Mutating a minibinder against a HAF family extracellular repeat

The target is an extracellular repeat of the HAF family from Kibdelosporangium aridum.

Target sequence: MITGTVQQGSVSYAVRWERNGSITKLDALPGGQSAEGTEINDTGMIVGWSLDAGGESRPVRWAADGSVTDLGVLRGHVWGYAEAVSNNGMAVGRSIGTNVRGVRWSR

Starting binder sequence: EEELEFLFDGDSYIYPEFVSKDENSTKVVVYAEDKDGNEEVLAKFHIRNKGKKLDRKDIRRYFYFFARTLRFFFPDRIRIVVR

All structures and binding outcomes here are computed predictions, and none was measured in an assay.

Q: What happens when the binder's Lys27, in strand 3, is mutated to Leu and its Tyr62, in helix 1, to Glu?

A: The mutant is a poorer predicted binder than the parent sequence, meaning the best design so far, and has no reliable pose. Lys27 had hydrogen-bonded to the backbone of target Thr38, and Tyr62 had rested against target Ile2. Leucine cannot donate that bond, and glutamate puts charge beside a hydrophobic residue, so either could be responsible.

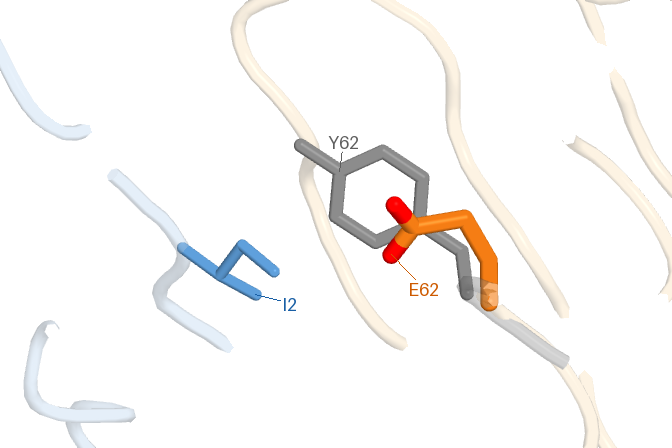
Binder Tyr62 to Glu beside target Ile2, with the old side chain gray, the new one orange and target residues blue. The close-ups each come from a single predicted structure, whose polar contacts are dashed; a bond that most other predictions lack is treated as absent in the text.

Q: What about Lys21 to Arg in strand 2, with His46 to Asn in strand 4?

A: Predicted binding is about the same, and the parent sequence stays. Asn46 preserves the histidine's hydrogen bonds to the backbone of target Thr3 and Ile40, though it no longer packs against Ile40. The salt bridge from position 21 to target Glu39 disappears, as does the bond from binder Lys27 to target Thr38, suggesting that neither is essential.

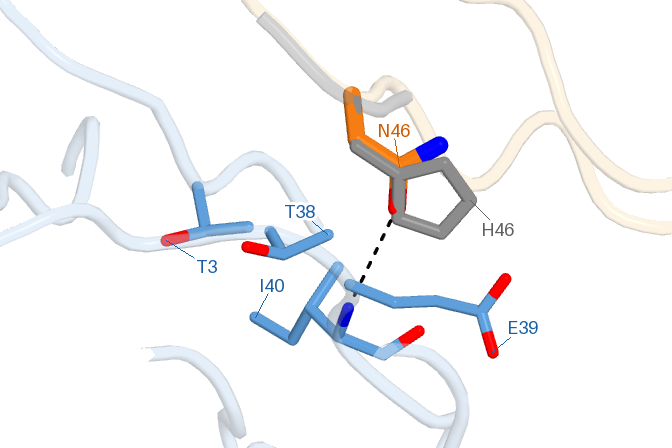
His46 to Asn near target Thr3, Thr38, Glu39 and Ile40.

Q: How does the binder fare with Leu70 to Val in helix 1 and Phe74 to Glu in the following loop?

A: It is a far poorer predicted binder and cannot be placed with confidence. Both original residues covered target Val6, and Phe74 also touched Gln8. Shortening one and charging the other probably strips hydrophobic cover from Val6.

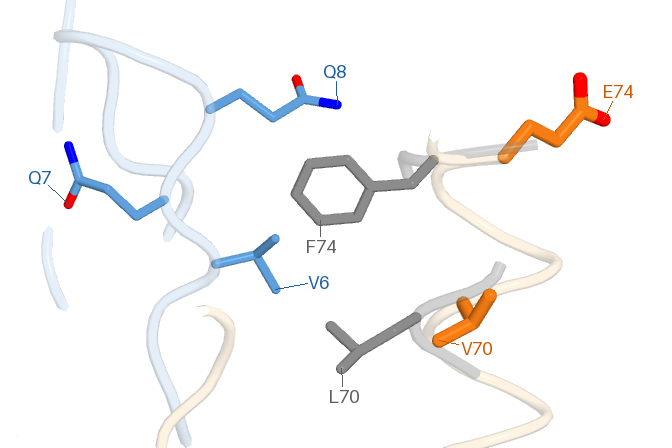
Phe74 to Glu and Leu70 to Val, overlaid on the parent's pose, with target Val6, Gln7 and Gln8.

Q: What follows from Leu42 to Ser in strand 4 and Phe65 to His in helix 1?

A: A far poorer predicted binder results, with no dependable pose. Leu42 had paired its backbone with target Gln7, and Phe65 had lain against target Trp17. Serine can make the same backbone bond, so the cost more likely comes from replacing hydrophobic side chains with polar ones.

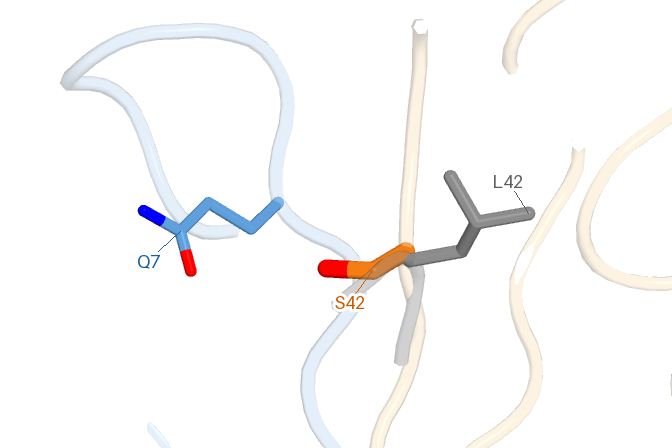
Leu42 to Ser beside target Gln7.

Q: Suppose Ile47, in strand 4, becomes Thr while Leu70 becomes Val?

A: This mutant is a poorer predicted binder, and its placement is uncertain. Ile47 had met target Ile2, and Leu70 target Val6. Both replacements offer less nonpolar surface, a plausible cause. Val70 has now appeared in two poorer mutants, but never alone.

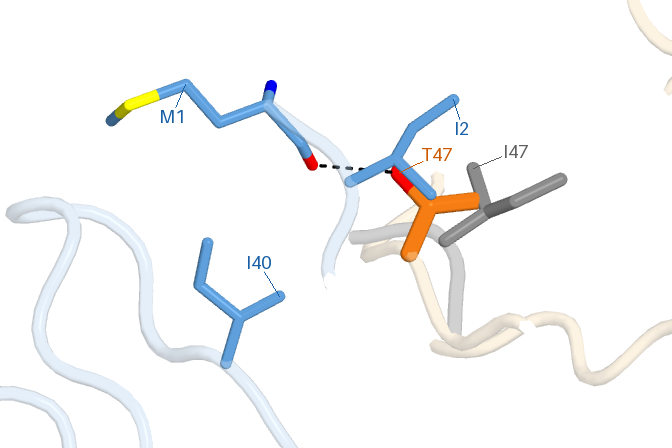
Ile47 to Thr near target Met1, Ile2 and Ile40.

Q: And Phe66 to His in helix 1, together with Phe74 to Tyr?

A: The pair makes a far poorer predicted binder, with no trustworthy pose. Phe66 had contacted target Ile2, and Phe74 target Val6 and Gln8. Both positions keep a ring but gain polar atoms, which may be costly to bury against hydrophobic neighbors.

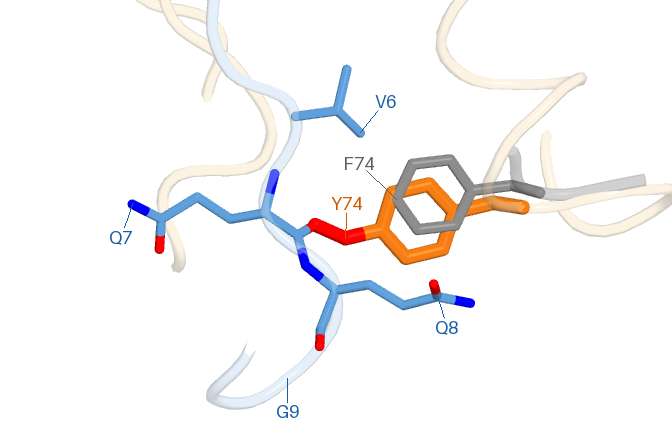
Phe74 to Tyr near target Val6, Gln7, Gln8 and Gly9.

Q: What do Val41 to Leu in strand 4 and Phe72 to Glu in helix 1 do?

A: They give a better predicted binder, which becomes the parent sequence. Val41 only grazed target Gln7, whereas the longer leucine settles against it. Phe72 had no consistent target contact, and Glu72 just brushes Ile23. Closer packing or the removal of an unused hydrophobic ring could explain the gain, which comes despite lost contacts with target Thr38 and Val6 and between binder Thr69 and target Ile23.

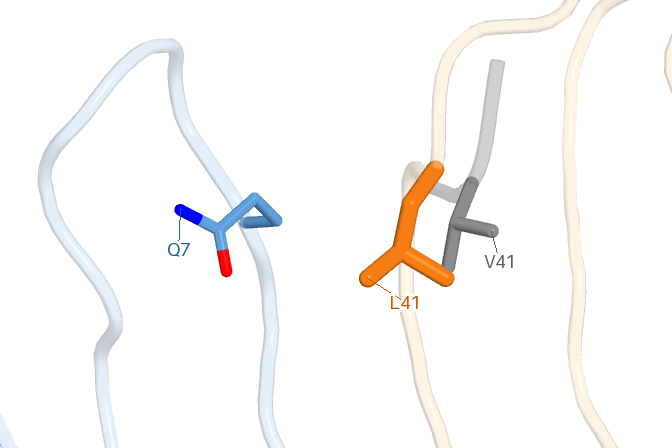
Val41 to Leu beside target Gln7.

Q: How about Lys44 to Arg in strand 4, with Phe65 to Trp?

A: This is a better predicted binder, and both mutations are carried forward. Arg44 keeps the backbone pairing with target Thr5 but lacks the lysine's salt bridge to Glu36. Trp65 stays against target Trp17 and lets go of Gly21, while binder Thr69 regains target Ile23. The larger ring may cover Trp17 better, although the contacts do not clearly explain the gain.

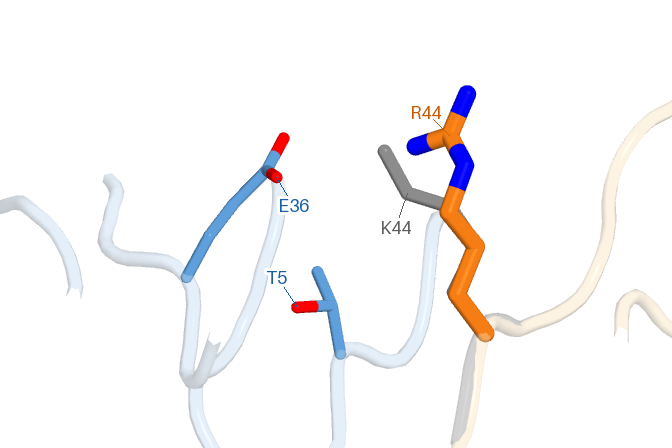
Lys44 to Arg with target Thr5 and Glu36.

Q: What is the effect of Ser25 to Arg in strand 3 and Ala43 to Gly in strand 4?

A: The mutant is a poorer predicted binder. Where serine made no lasting contact, Arg25 forms a salt bridge with target Glu39, but binder Lys21 and His46 lose their contacts with that residue. Gly43 skims target Thr5, Val6 and Gln7 as alanine did. The bridge seems merely to change hands, and flexible glycine may loosen the strand.

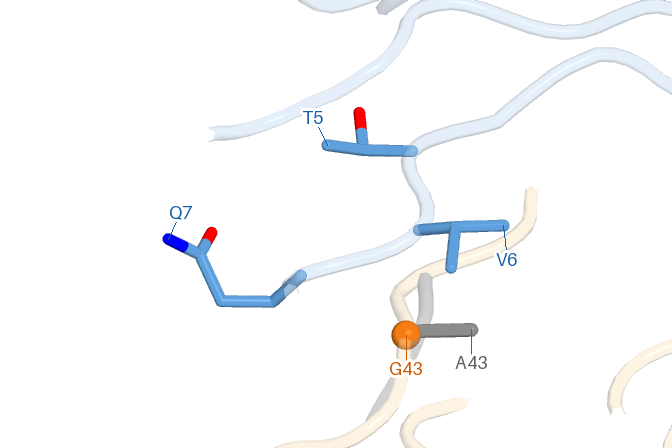
Ala43 to Gly opposite target Thr5, Val6 and Gln7.

Q: What comes of Val19 to Glu in strand 2 and Val30 to Leu in strand 3?

A: It is neither a better nor a poorer predicted binder, so neither mutation is kept. Neither position holds a contact with the target, before or after. Binder Trp65 replaces Phe45 against target Ile2, apparently an even trade.

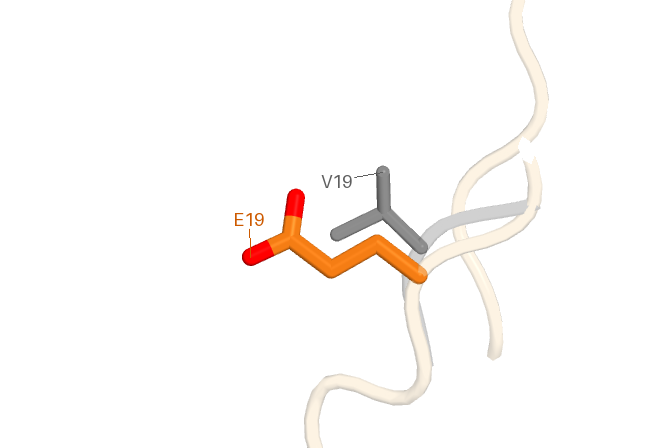
Val19 to Glu, with no target residue close enough to draw.

Q: What if Lys21 becomes Leu and Thr69, in helix 1, becomes Ile?

A: The result is a poorer predicted binder. Leu21 cannot form the salt bridge to target Glu39, while Ile69 touches target Trp17 and Ile23 just as threonine did. Since the Arg21 mutant lost that bridge at no evident cost, suspicion falls on the bulkier Ile69 or on leucine itself at 21.

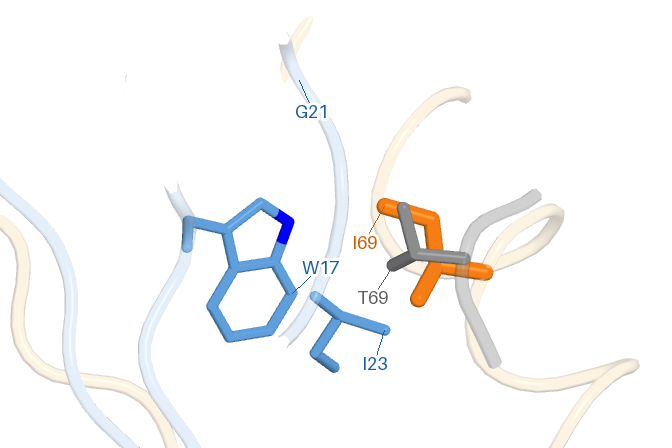
Thr69 to Ile near target Trp17, Gly21 and Ile23.

Q: How does Ser25 to Arg fare alongside Trp65 to Ile?

A: This combination is a far poorer predicted binder. Ile65 hardly reaches target Trp17, where the tryptophan had made firm contact. Arg25 again takes target Glu39 from binder Lys21, and binder His46 shifts toward target Thr38, losing its bond to Ile40. Both the uncovered Trp17 and this shift may contribute.

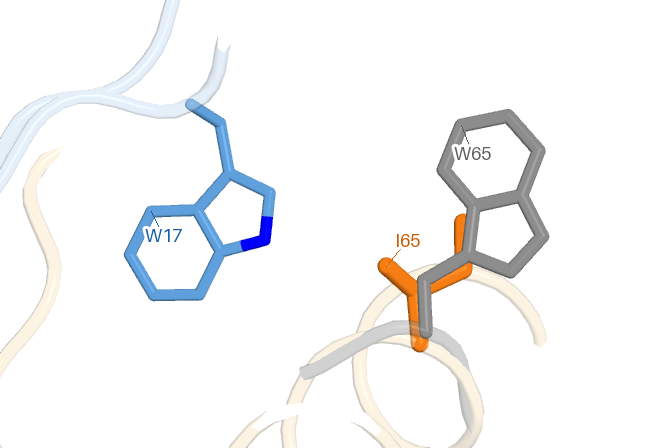
Trp65 to Ile beside target Trp17.

Q: And Val19 to Glu combined with Ala43 to Gly?

A: Together they make a poorer predicted binder. Position 19 stays clear of the target, Gly43 keeps alanine's faint contacts, and binder Phe45 moves from target Ile2 to Gly4. Glu19 was tolerated earlier while both Gly43 mutants are poorer, which points to glycine, a residue with low strand propensity.

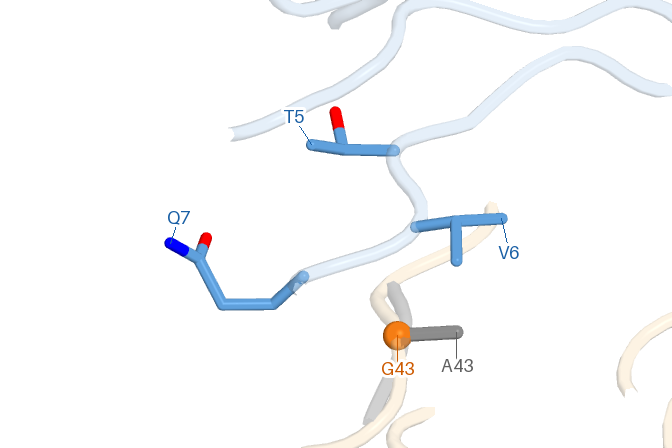
Ala43 to Gly alongside target Thr5, Val6 and Gln7.

Q: What happens with Val28 to Ala and Val30 to Leu, both in strand 3?

A: The mutant is a better predicted binder and takes over as the parent sequence. Neither position has a persistent target contact, so the effect is presumably indirect, through the binder's own packing. Binder Arg48 gains contact with target Ile40, and Trp65 replaces Phe45 against target Ile2. Leu30 brought no gain when paired with Glu19, so Ala28 or the combination may matter.

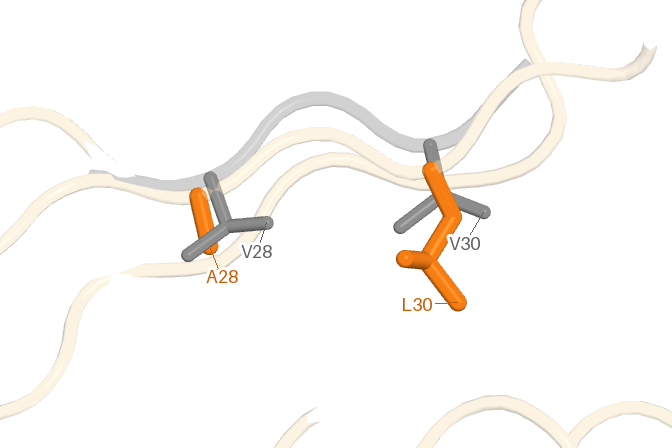
Val28 to Ala and Val30 to Leu, with no target residue close enough to draw.

Q: What about Trp65 to Ile with its neighbor Phe66 to Ala?

A: A poorer predicted binder emerges. Both rings had touched target Ile2 and Trp17, and Trp65 also hydrogen-bonded to the backbone of target Gly21. Ile65 retains only a nonpolar contact with Gly21, and Ala66 touches only Trp17. Binder Phe45 returns to Ile2, but the smaller side chains probably leave this patch underfilled.

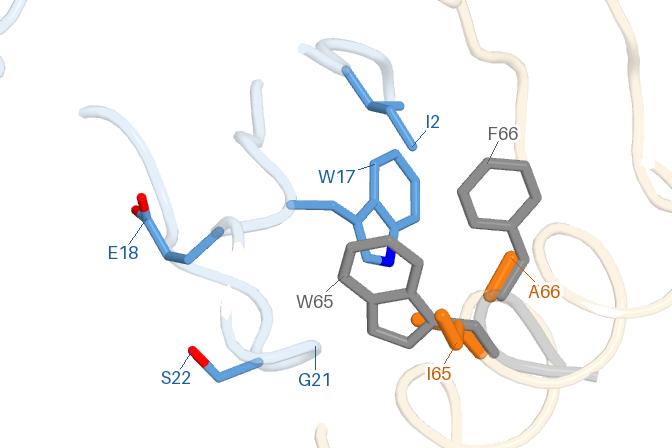
Trp65 to Ile and Phe66 to Ala with target Ile2, Trp17, Glu18, Gly21 and Ser22.

Q: What do Ser25 to Arg and Thr69 to Ile do together?

A: They yield a poorer predicted binder. Ile69 still meets target Trp17 and Ile23 but cannot make the hydrogen bond that threonine forms with Trp17 in this parent. Arg25 bridges to target Glu39, while binder His46 and Lys27 lose their bonds to the target backbone. Each mutation has appeared only in poorer mutants, so their shares are unclear.

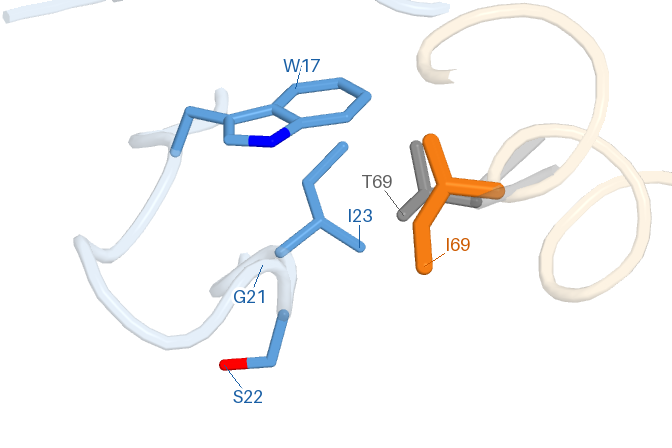
Thr69 to Ile among target Trp17, Gly21, Ser22 and Ile23.

Q: Suppose Ala43 becomes Trp and Phe73, in helix 1, becomes Leu?

A: This one is a far poorer predicted binder, without a convincing pose. Phe73 had nestled among target Val6, Tyr13, Val15 and Ile23, with its backbone hydrogen-bonded to Gln8. Leucine may underfill that site, and tryptophan may be too large where Ala43 faced the target's strand.

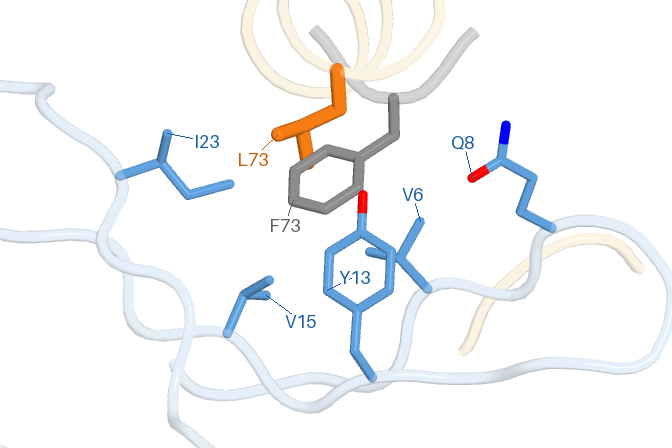
Phe73 to Leu with target Val6, Gln8, Tyr13, Val15 and Ile23.

Q: How does the binder respond to Lys27 to Glu and, in strand 4, Arg48 to Ile?

A: It becomes a far poorer predicted binder. Ile48 still pairs with target Met1 but loses arginine's salt bridge to Asp42 and its contacts with Ile40 and Asn41. Glu27 drops the bond to target Thr38, and binder His46 and Lys50 let go of target Ile40 and Asp42. Removing two positive charges and adding a negative one probably suits this acidic region badly.

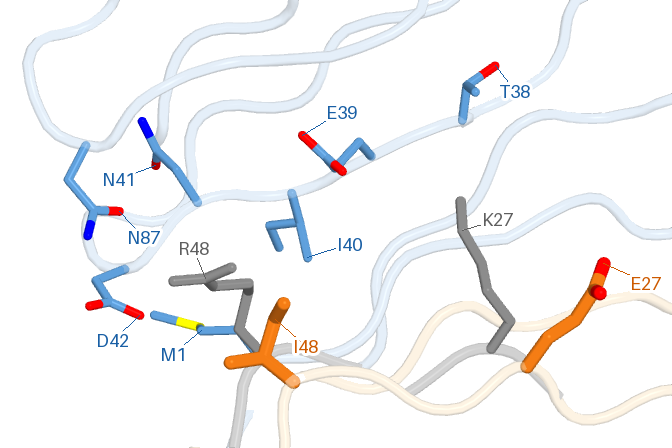
Arg48 to Ile and Lys27 to Glu with target Met1, Thr38, Glu39, Ile40, Asn41, Asp42 and Asn87.

Q: What follows from Leu41 to Tyr and Leu42 to Ile?

A: The mutant is a far poorer predicted binder. Tyr41 still lies against target Gln7, and Ile42 keeps the backbone pairing with it. Elsewhere, binder Lys27 loses target Thr38 and binder Glu72 loses target Ile23. These modest changes do not account for so large a drop.

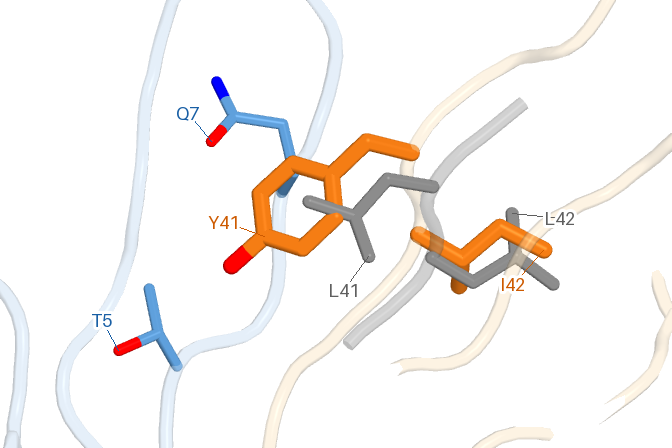
Leu42 to Ile and Leu41 to Tyr near target Thr5 and Gln7.

The best design overall carries Val28 to Ala, Val30 to Leu, Val41 to Leu, Lys44 to Arg, Phe65 to Trp and Phe72 to Glu. It is a far better predicted binder than the starting design, and its interface is modelled with confidence.

Final binder sequence: EEELEFLFDGDSYIYPEFVSKDENSTKAVLYAEDKDGNEELLARFHIRNKGKKLDRKDIRRYFYWFARTLREFFPDRIRIVVR

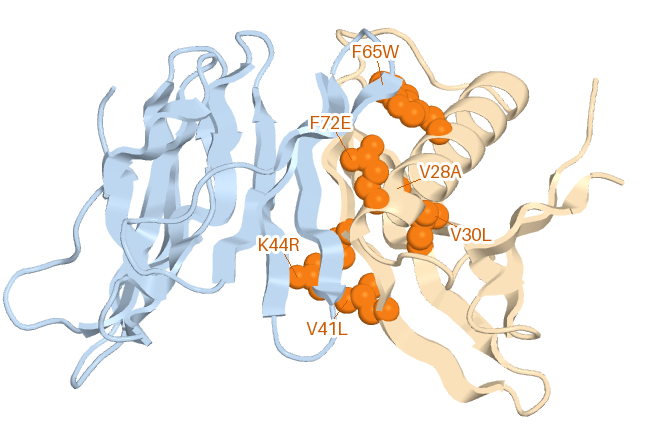
The final complex, with the target pale blue, the binder pale orange and side chains that differ from the start as orange spheres.

The predictions favor a binder that pairs a strand with the target's first strand, through backbone bonds from binder positions 42, 44, 46 and 48 to target Gln7, Thr5, Thr3 and Met1. Along it they favor leucine at 41 and 42, alanine over glycine or tryptophan at 43, isoleucine at 47 against target Ile2, and arginine at 48 to meet target Asp42.

They also favor generous hydrophobic cover from the helix and its following loop: Tyr62, Trp65 and Phe66 over target Ile2 and Trp17, and Leu70, Phe73 and Phe74 around target Val6. Position 69 appears to suit a small threonine that can hydrogen-bond to target Trp17.

The things to avoid are smaller or more polar side chains on that hydrophobic face, lost positive charge at 27 and 48, and arginine at 25, whose added salt bridge never accompanies a predicted gain. Because the mutations came in pairs, each of these preferences remains an inference.